# Nanobody variants against the helical face of a Deinococcus antidote protein

The surface that this nanobody covers is mostly helical and lies in the N-terminal half of a putative addiction module antidote protein from Deinococcus. Aromatic and aliphatic side chains sit among acidic ones along its length. Every structure here is a prediction, and every statement about binding is drawn from those structures, without measurement.

Target sequence: MRTYRKFQDALIDELRADPEQAFAYLQVALEEFDQDGDLQHLMLAVRNVAEARGGVPELARQVGIGKTSLYKALSEDGNPTLSTISAVLHGLGYRLALAPAQPRAAS

Starting nanobody: QLQLVESGGGLVQAGGSMRLSCAASGSIILAMDGWHRQAPGKQRELVAAIGSRSTIYDDSVKGRFTISRDNTKNTVYLQMNSLKVEDTAVYYCARHVFGPRGDYDYWGQGTQVTVSS

Predicted starting complex, target first:
């Protein structure tokens, strides 16, 4: 837990300052999730963007999800439904989309 | 490719001042630029960092050091005042890039700062 808290606040400030970088940040999170299935890091990345976009309480109100339930869904222990993920992304101004799979390097 | 080049180090007496410069060759991205230092026999530690909206200072340098950035020159500065012997270290310029899985640091080669009593 070194100085991570200080850098976490700085990350939120940078995401707030540059919406195009916030989108790129989420795209990287999704690519990493596609590679290893680590839902925890994807949900925390979504939470960071939510904090930069007015906060989790405001997002919860916008999408009609209880504040406590949304915090749990965006936590490292959360396991939200696809419907919840879709609603949250729409509340942030994004939508789910499909891309064709690319051939992967053999492991 | 991102390159970071430090300058401005050297020998200074306690109580004196010195300014370090770090010229970067890459684009600014979701990142903070800053300075770390490593004293003999110690681990490298964050000294100061600066981003678009925020600054971070280690408690041991607050009030004495000031970080600043000139985006037109893509250069980060560390103004060090009221220097102490304990500030003696190799000072590294760093770019701290934020990623969802963890952050990456890009490093310069370092510049020696020596504070004599």

Numbering runs sequentially along each chain and follows no antibody scheme. All changes are to the binder. Each variant is built from the best design so far, called the incumbent, and ranked against it.

## CDR1, CDR2 and the tip of CDR3

The variant combining G51S in CDR2 with P100L in CDR3 underperforms the starting design in silico. In the incumbent, G51 only grazes target E14, while P100 rests against a hydrophobic patch of target Y25, V28 and A29. The variant cannot be placed on the target with confidence. Serine adds a side chain where there may be little room, and leucine gives up proline's rigid backbone, but the two effects cannot be separated.

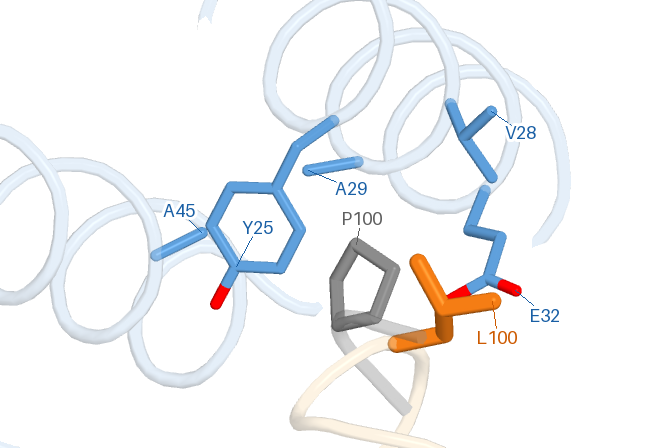
P100L near target Y25, V28 and A29, with the old side chain in gray, the new one in orange and target residues in blue. Throughout, dashed lines are the polar contacts of just the one model drawn; a bond that most other predictions lack is treated as absent in the text.

Together, the CDR1 changes L30I and A31K are expected to reduce affinity. Binder L30 nestles among target L11, E14, L15, Q21 and Y25, whereas A31 just brushes target E14. No reliable binding mode emerges for the variant, although lysine could in principle pair with that glutamate. Either isoleucine's branch near the backbone or lysine's length might spoil the fit.

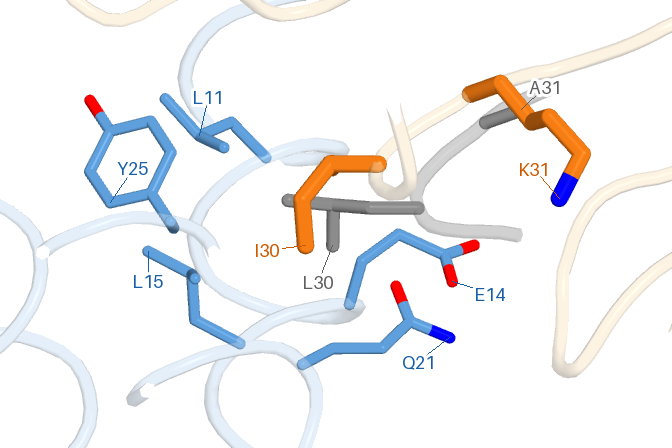
L30I and A31K beside target L11, E14, L15, Q21 and Y25.

I56W, in CDR2, underperforms in silico. The isoleucine lies against target K6 and F7, and with tryptophan there the binder's placement becomes uncertain. Both residues are hydrophobic, so the size and shape of the indole ring are the likelier problem.

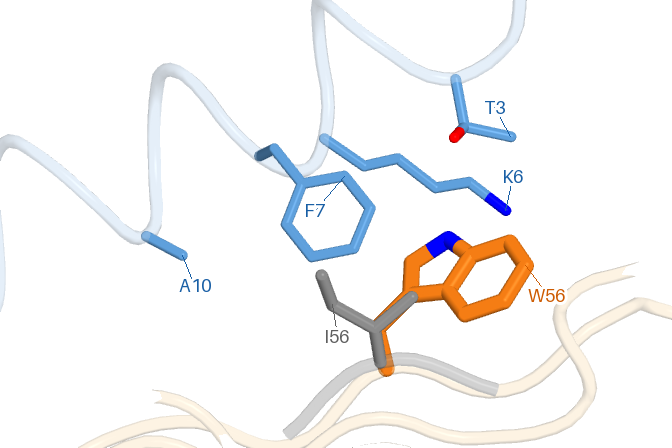
I56W laid onto the incumbent's pose, near target T3, K6, F7 and A10.

Back in CDR1, L30S is expected to reduce affinity. Leucine reaches the nonpolar side chains of target L11, L15 and Y25, but the serine variant yields no dependable complex. A short hydroxyl side chain probably leaves that hydrophobic surface uncovered.

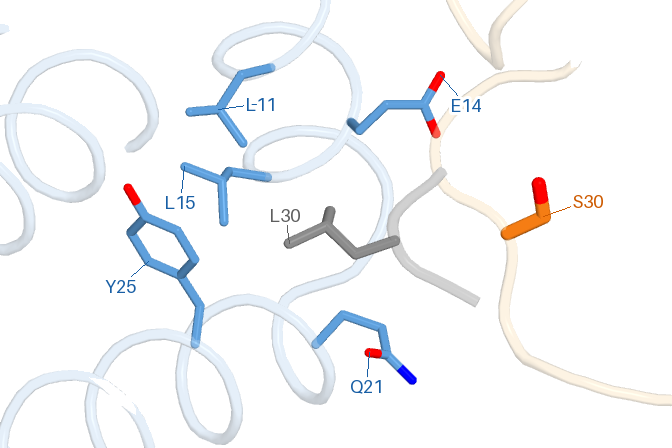
L30S superimposed on the incumbent's pose, with target L11, L15, Q21 and Y25.

Pairing S54V in CDR2 with P100F in CDR3 gives a variant that underperforms in silico. Binder S54 skirts target A10, D13 and E14, and P100 occupies the patch around target V28. Their replacements have no trustworthy contacts to inspect. Valine removes a hydroxyl near acidic residues, and phenylalanine may be too large for the proline's place, so either could be responsible.

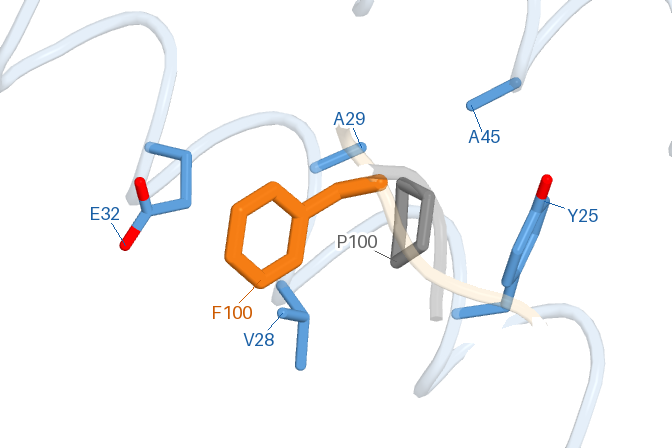
P100F beside target Y25, V28, A29, E32 and A45.

Reduced affinity is expected from L30K. The leucine's contacts include target E14 as well as L11 and L15, so lysine has a possible charge partner, yet the variant finds no settled position. Putting a charge among those leucines plausibly costs more than a salt bridge could return.

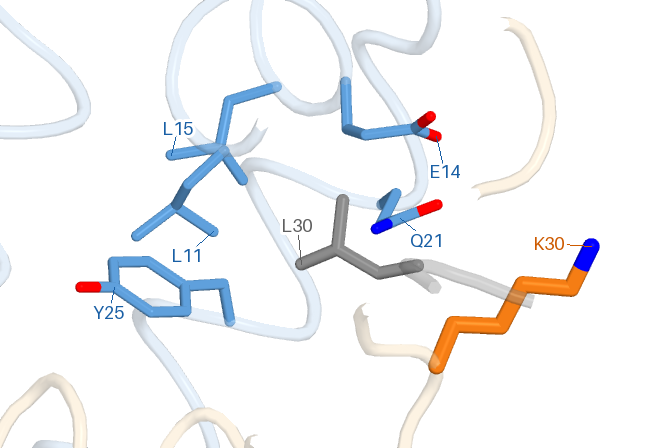
L30K among target L11, E14, L15, Q21 and Y25.

M32H, further along CDR1, underperforms in silico. Methionine leans on target F7 and A10, and the modelled complex becomes unreliable with histidine. A fairly polar, rigid ring may be a poor substitute for a flexible nonpolar chain on this surface.

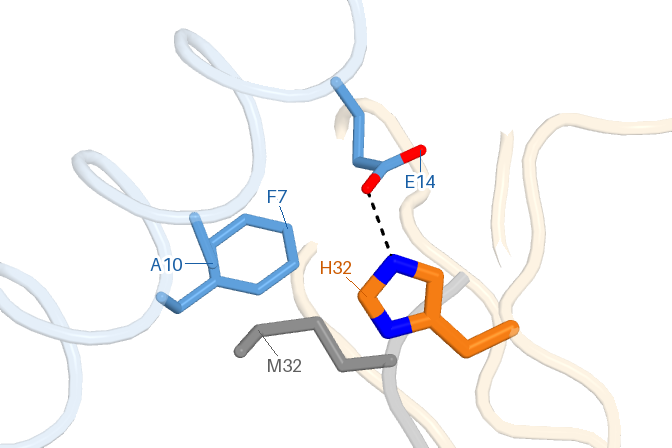
M32H next to target F7, A10 and E14.

The CDR2 change G51Y is expected to reduce affinity, leaving the starting design as the incumbent. Glycine sits at the very edge of contact with target E14, and the tyrosine variant has no well-defined pose. Crowding is a reasonable inference, and it would also fit the earlier variant containing G51S.

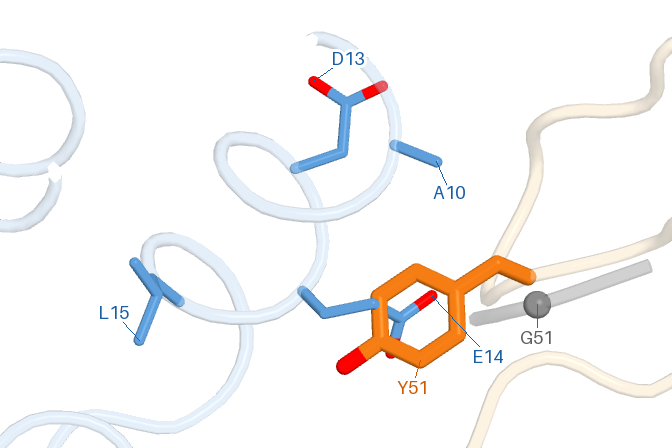
G51Y laid onto the incumbent's pose, near target A10, D13, E14 and L15.

## CDR3 and CDR1 around target Y25, E32 and F7

G99R, in CDR3, outperforms the incumbent in silico. Glycine makes only a glancing contact with target Y25, whereas arginine reaches target E32 and forms a salt bridge. The neighboring binder P100 also gains contact with target A45. A long, positive side chain appears to suit this acidic end of the site. G99R is carried forward in the new incumbent.

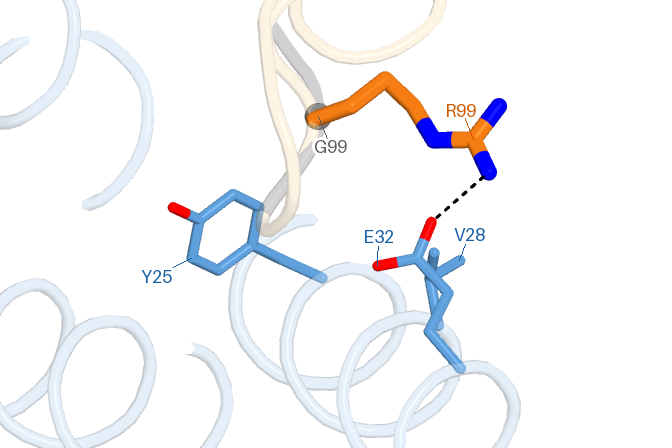
G99R with target Y25, V28 and E32.

P100N is expected to reduce affinity sharply. The CDR3 proline now covers target Y25, V28, A29 and A45, and no credible pose remains with asparagine. A polar amide is poorly matched to that patch. Since the variants containing leucine or phenylalanine here also rank lower, albeit with second changes, proline's compact shape and stiffness may matter along with its nonpolar character.

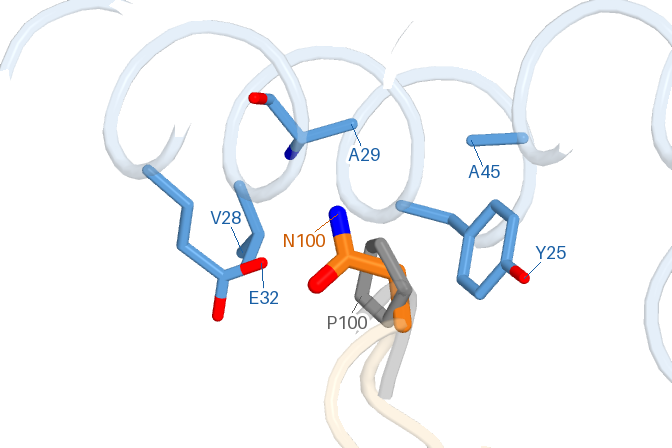
P100N overlaid on the incumbent's pose, facing target Y25, V28, A29 and A45.

M32Y, in CDR1, performs about level with the incumbent in silico. Tyrosine trades methionine's contacts with target F7 and A10 for one with E14. Elsewhere, binder R101 meets target D38, and binder R53 comes near the like charge of target R16. The gains and losses may cancel. Ring size alone seems unlikely to explain the histidine result, although that variant lacks G99R. M32 is retained.

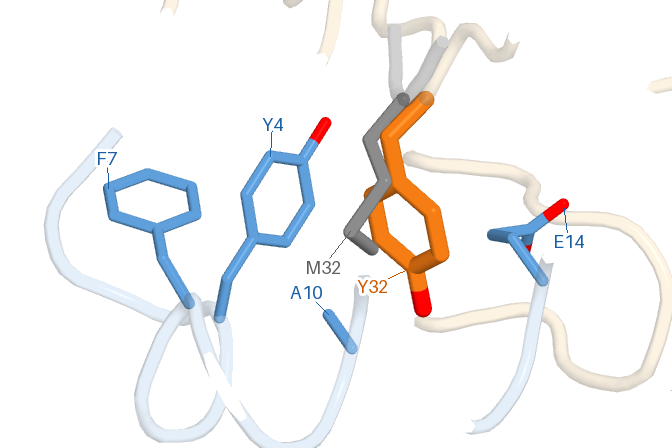
M32Y near target Y4, F7, A10 and E14.

With L30Y, the binder underperforms in silico by a wide margin. In this incumbent, the CDR1 leucine touches target E14, L15, Q21 and Y25, and its backbone hydrogen-bonds to Q21. Tyrosine leaves the docking uncertain, perhaps because a long, flat ring cannot fit the space that leucine fills.

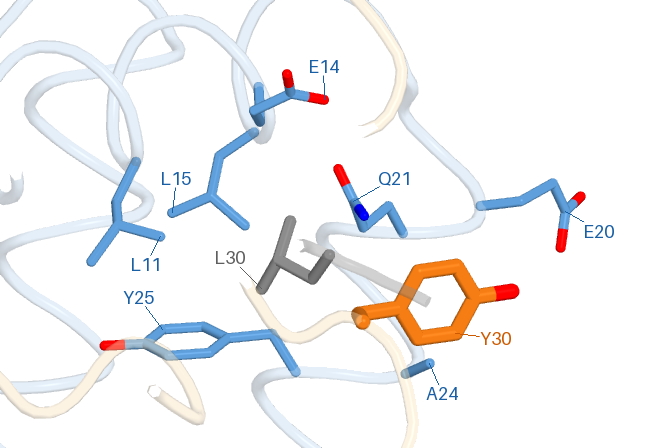
L30Y beside target E14, L15, Q21, A24 and Y25.

A large reduction in affinity is expected from L30W. Neither the leucine's contacts around target L15 and Y25 nor its backbone bond to Q21 can be confirmed in the poorly determined complex. Tryptophan is amply hydrophobic, so the variants at this position collectively suggest a need for leucine's size and shape as well.

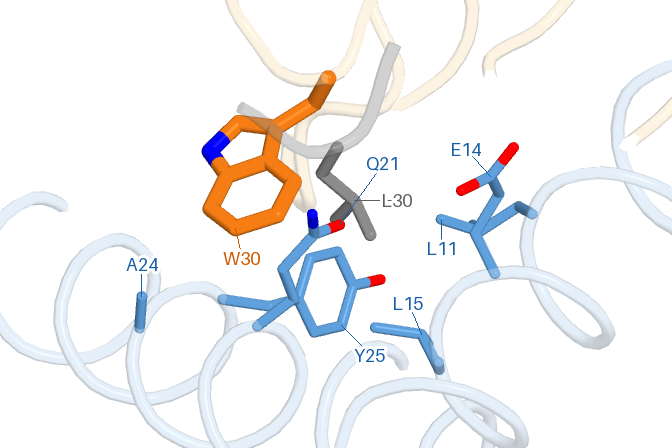
L30W beside target L11, L15, Q21, A24 and Y25.

R101P, in CDR3, underperforms in silico. Arginine lies along target E32 and forms a salt bridge with target D36. With proline the pose shifts, and the new residue meets target Y4 instead. Binder M32, L46 and R53 gain contacts with target L11, T3 and E14 respectively, but binder L30 loses target E14, L15 and Y25. The arginine may therefore help hold the whole binder in register.

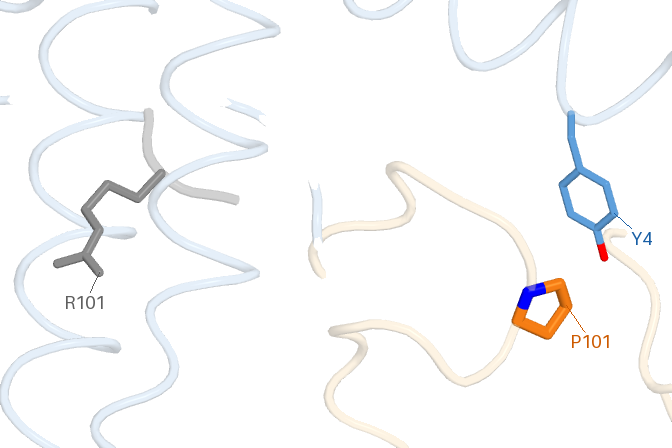
R101P near target Y4, with the old binder laid onto the new pose.

## CDR2, the surface around target F7 and the periphery

The combination of S52E in CDR2 and F98I in CDR3 is expected to reduce affinity greatly. Binder S52 hydrogen-bonds to target E14 through both backbone and side chain, and F98 lies against target F7, A10 and L11. The variant has no convincing placement. Glutamate could repel E14, and isoleucine could underfill the aromatic ring's space, but neither change is tested alone.

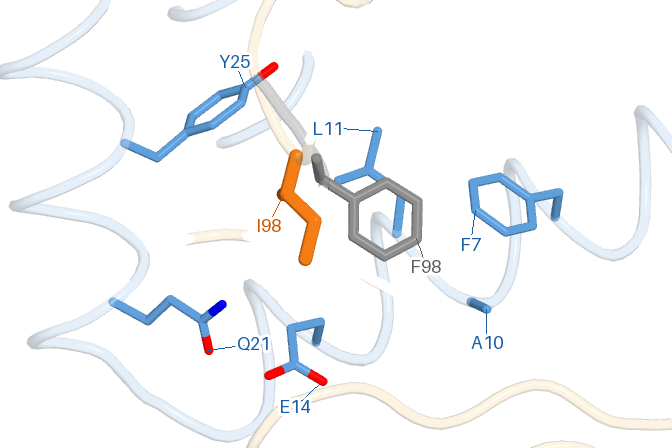
F98I with target F7, A10 and L11.

D58I, at the end of CDR2, leaves predicted affinity essentially unchanged. Neither aspartate nor isoleucine keeps a consistent contact with the target, which fits the indifference to such different chemistry. Binder R53 comes close to the similarly charged target R16, with no evident net effect. The change is not kept.

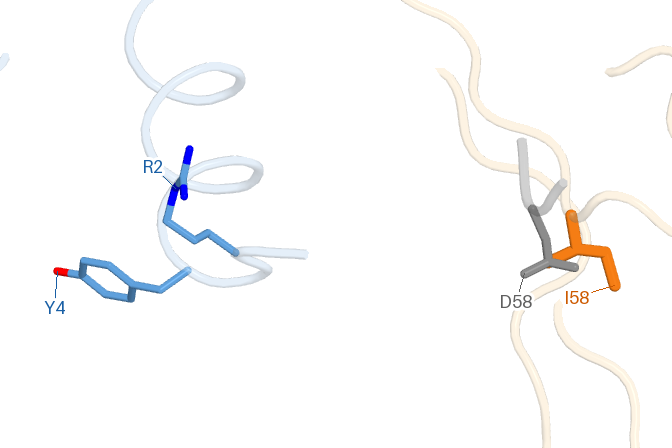
D58I with target R2 and Y4.

I28T in CDR1, together with D105L in CDR3, strongly outperforms the incumbent in silico. Binder I28 only skims target Q21, T28 has no persistent target contact, and position 105 has none before or after. The differences appear elsewhere: binder L30 gains target A24 while losing E14 and L15, and framework L46 gains target T3. Binder S52 adds a hydrogen bond to target Q21, and F98 loses target A10.

These contacts do not explain so large a gain. An effect on loop conformation is possible, but neither change can be credited alone. Both pass into the new incumbent.

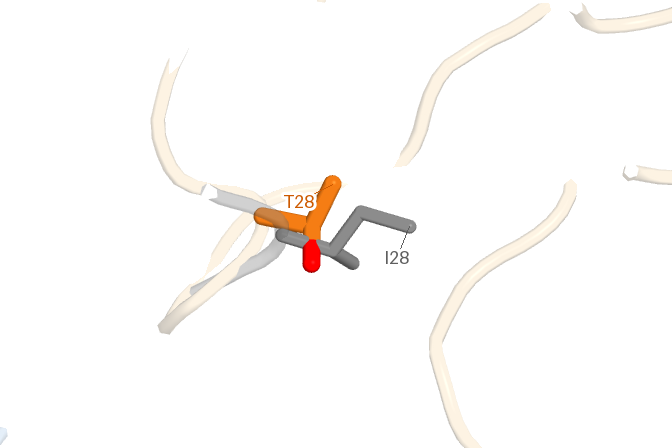
I28T, with no target residue close enough to be drawn.

R53Y, in CDR2, is expected to enhance affinity. Arginine touches target A17 and hydrogen-bonds to its backbone. Tyrosine gives up that bond, keeps the bond from its own backbone to target E14, and spreads across target E14, A17 and D18. Binder L30 gains contact with target Q21, binder S54 with target A10, and framework D59 forms a salt bridge with target R2. Meanwhile, the side chain of binder S52 loses its hydrogen bonds to target E14 and Q21.

The broad ring may cover this helix end better than arginine does, and it also removes a positive charge from the neighborhood of target R16. This variant becomes the incumbent.

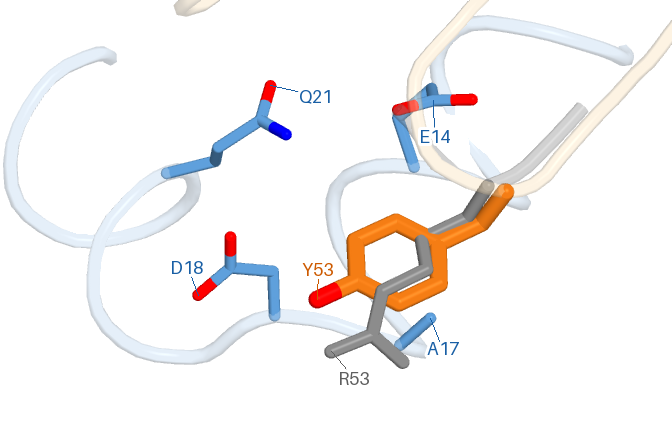
R53Y against target E14, A17, D18 and Q21.

The variant carrying Y57I in CDR2 and F98E in CDR3 underperforms heavily in silico. The backbone hydrogen bond from binder Y57 to target K6 gives way to a marginal contact, and E98 keeps target L11 but loses F7. Also gone are the contacts of binder L30 with target A24 and binder S54 with target A10, along with the salt bridge from binder D59 to target R2. A carboxylate on a hydrophobic surface is a plausible cause, though Y57I may contribute. Neither change is kept.

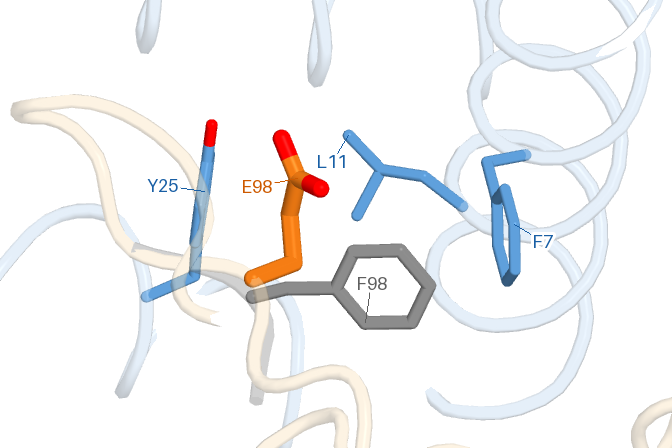
F98E near target F7, L11 and Y25.

## The interface as a whole

The best design of the series carries I28T, R53Y, G99R and D105L, and it far outperforms the starting nanobody in silico. Its interface is predicted with confidence.

Final sequence: QLQLVESGGGLVQAGGSMRLSCAASGSTILAMDGWHRQAPGKQRELVAAIGSYSTIYDDSVKGRFTISRDNTKNTVYLQMNSLKVEDTAVYYCARHVFRPRGDYLYWGQGTQVTVSS

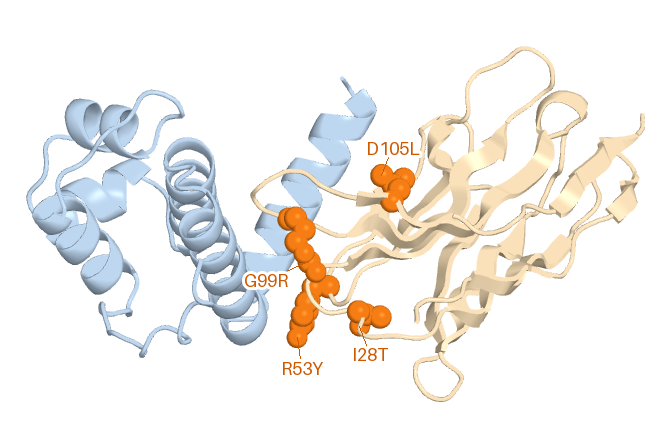
The final complex, with the target in pale blue, the binder in pale orange and the side chains that differ from the start as orange spheres.

The predictions favor closely fitted nonpolar side chains across the middle of the site. Binder L30 sits against target Q21, A24 and Y25, and binder P100 against target Y25, V28, A29 and A45. Every variant that replaces either ranks lower. Target F7 is surrounded by binder M32, L46, A49, I56, H96 and F98. Within that group, isoleucine is preferred to tryptophan at 56, and position 32 tolerates tyrosine. The case for phenylalanine at 98 rests on paired changes.

Around this core, the models favor polar contacts and complementary charge. The backbone of binder residues 52 to 54 hydrogen-bonds to target E14, with tyrosine preferred to arginine at 53. Binder D59 pairs with target R2 and K6 at one end, and binder R101 with target D36 at the other. Arginine is also favored over glycine at 99, although its salt bridge to target E32 is not among the final design's contacts. T28 and L105 are favored as a pair, for reasons the contacts leave open.

On these predictions, a binder for this target should keep leucine at 30, proline at 100, aromatic rings at 53 and 98, and arginines at 99 and 101. It should avoid bulky rings at 30, 51 and 56, and polar or charged side chains at 30, 100 and probably 98.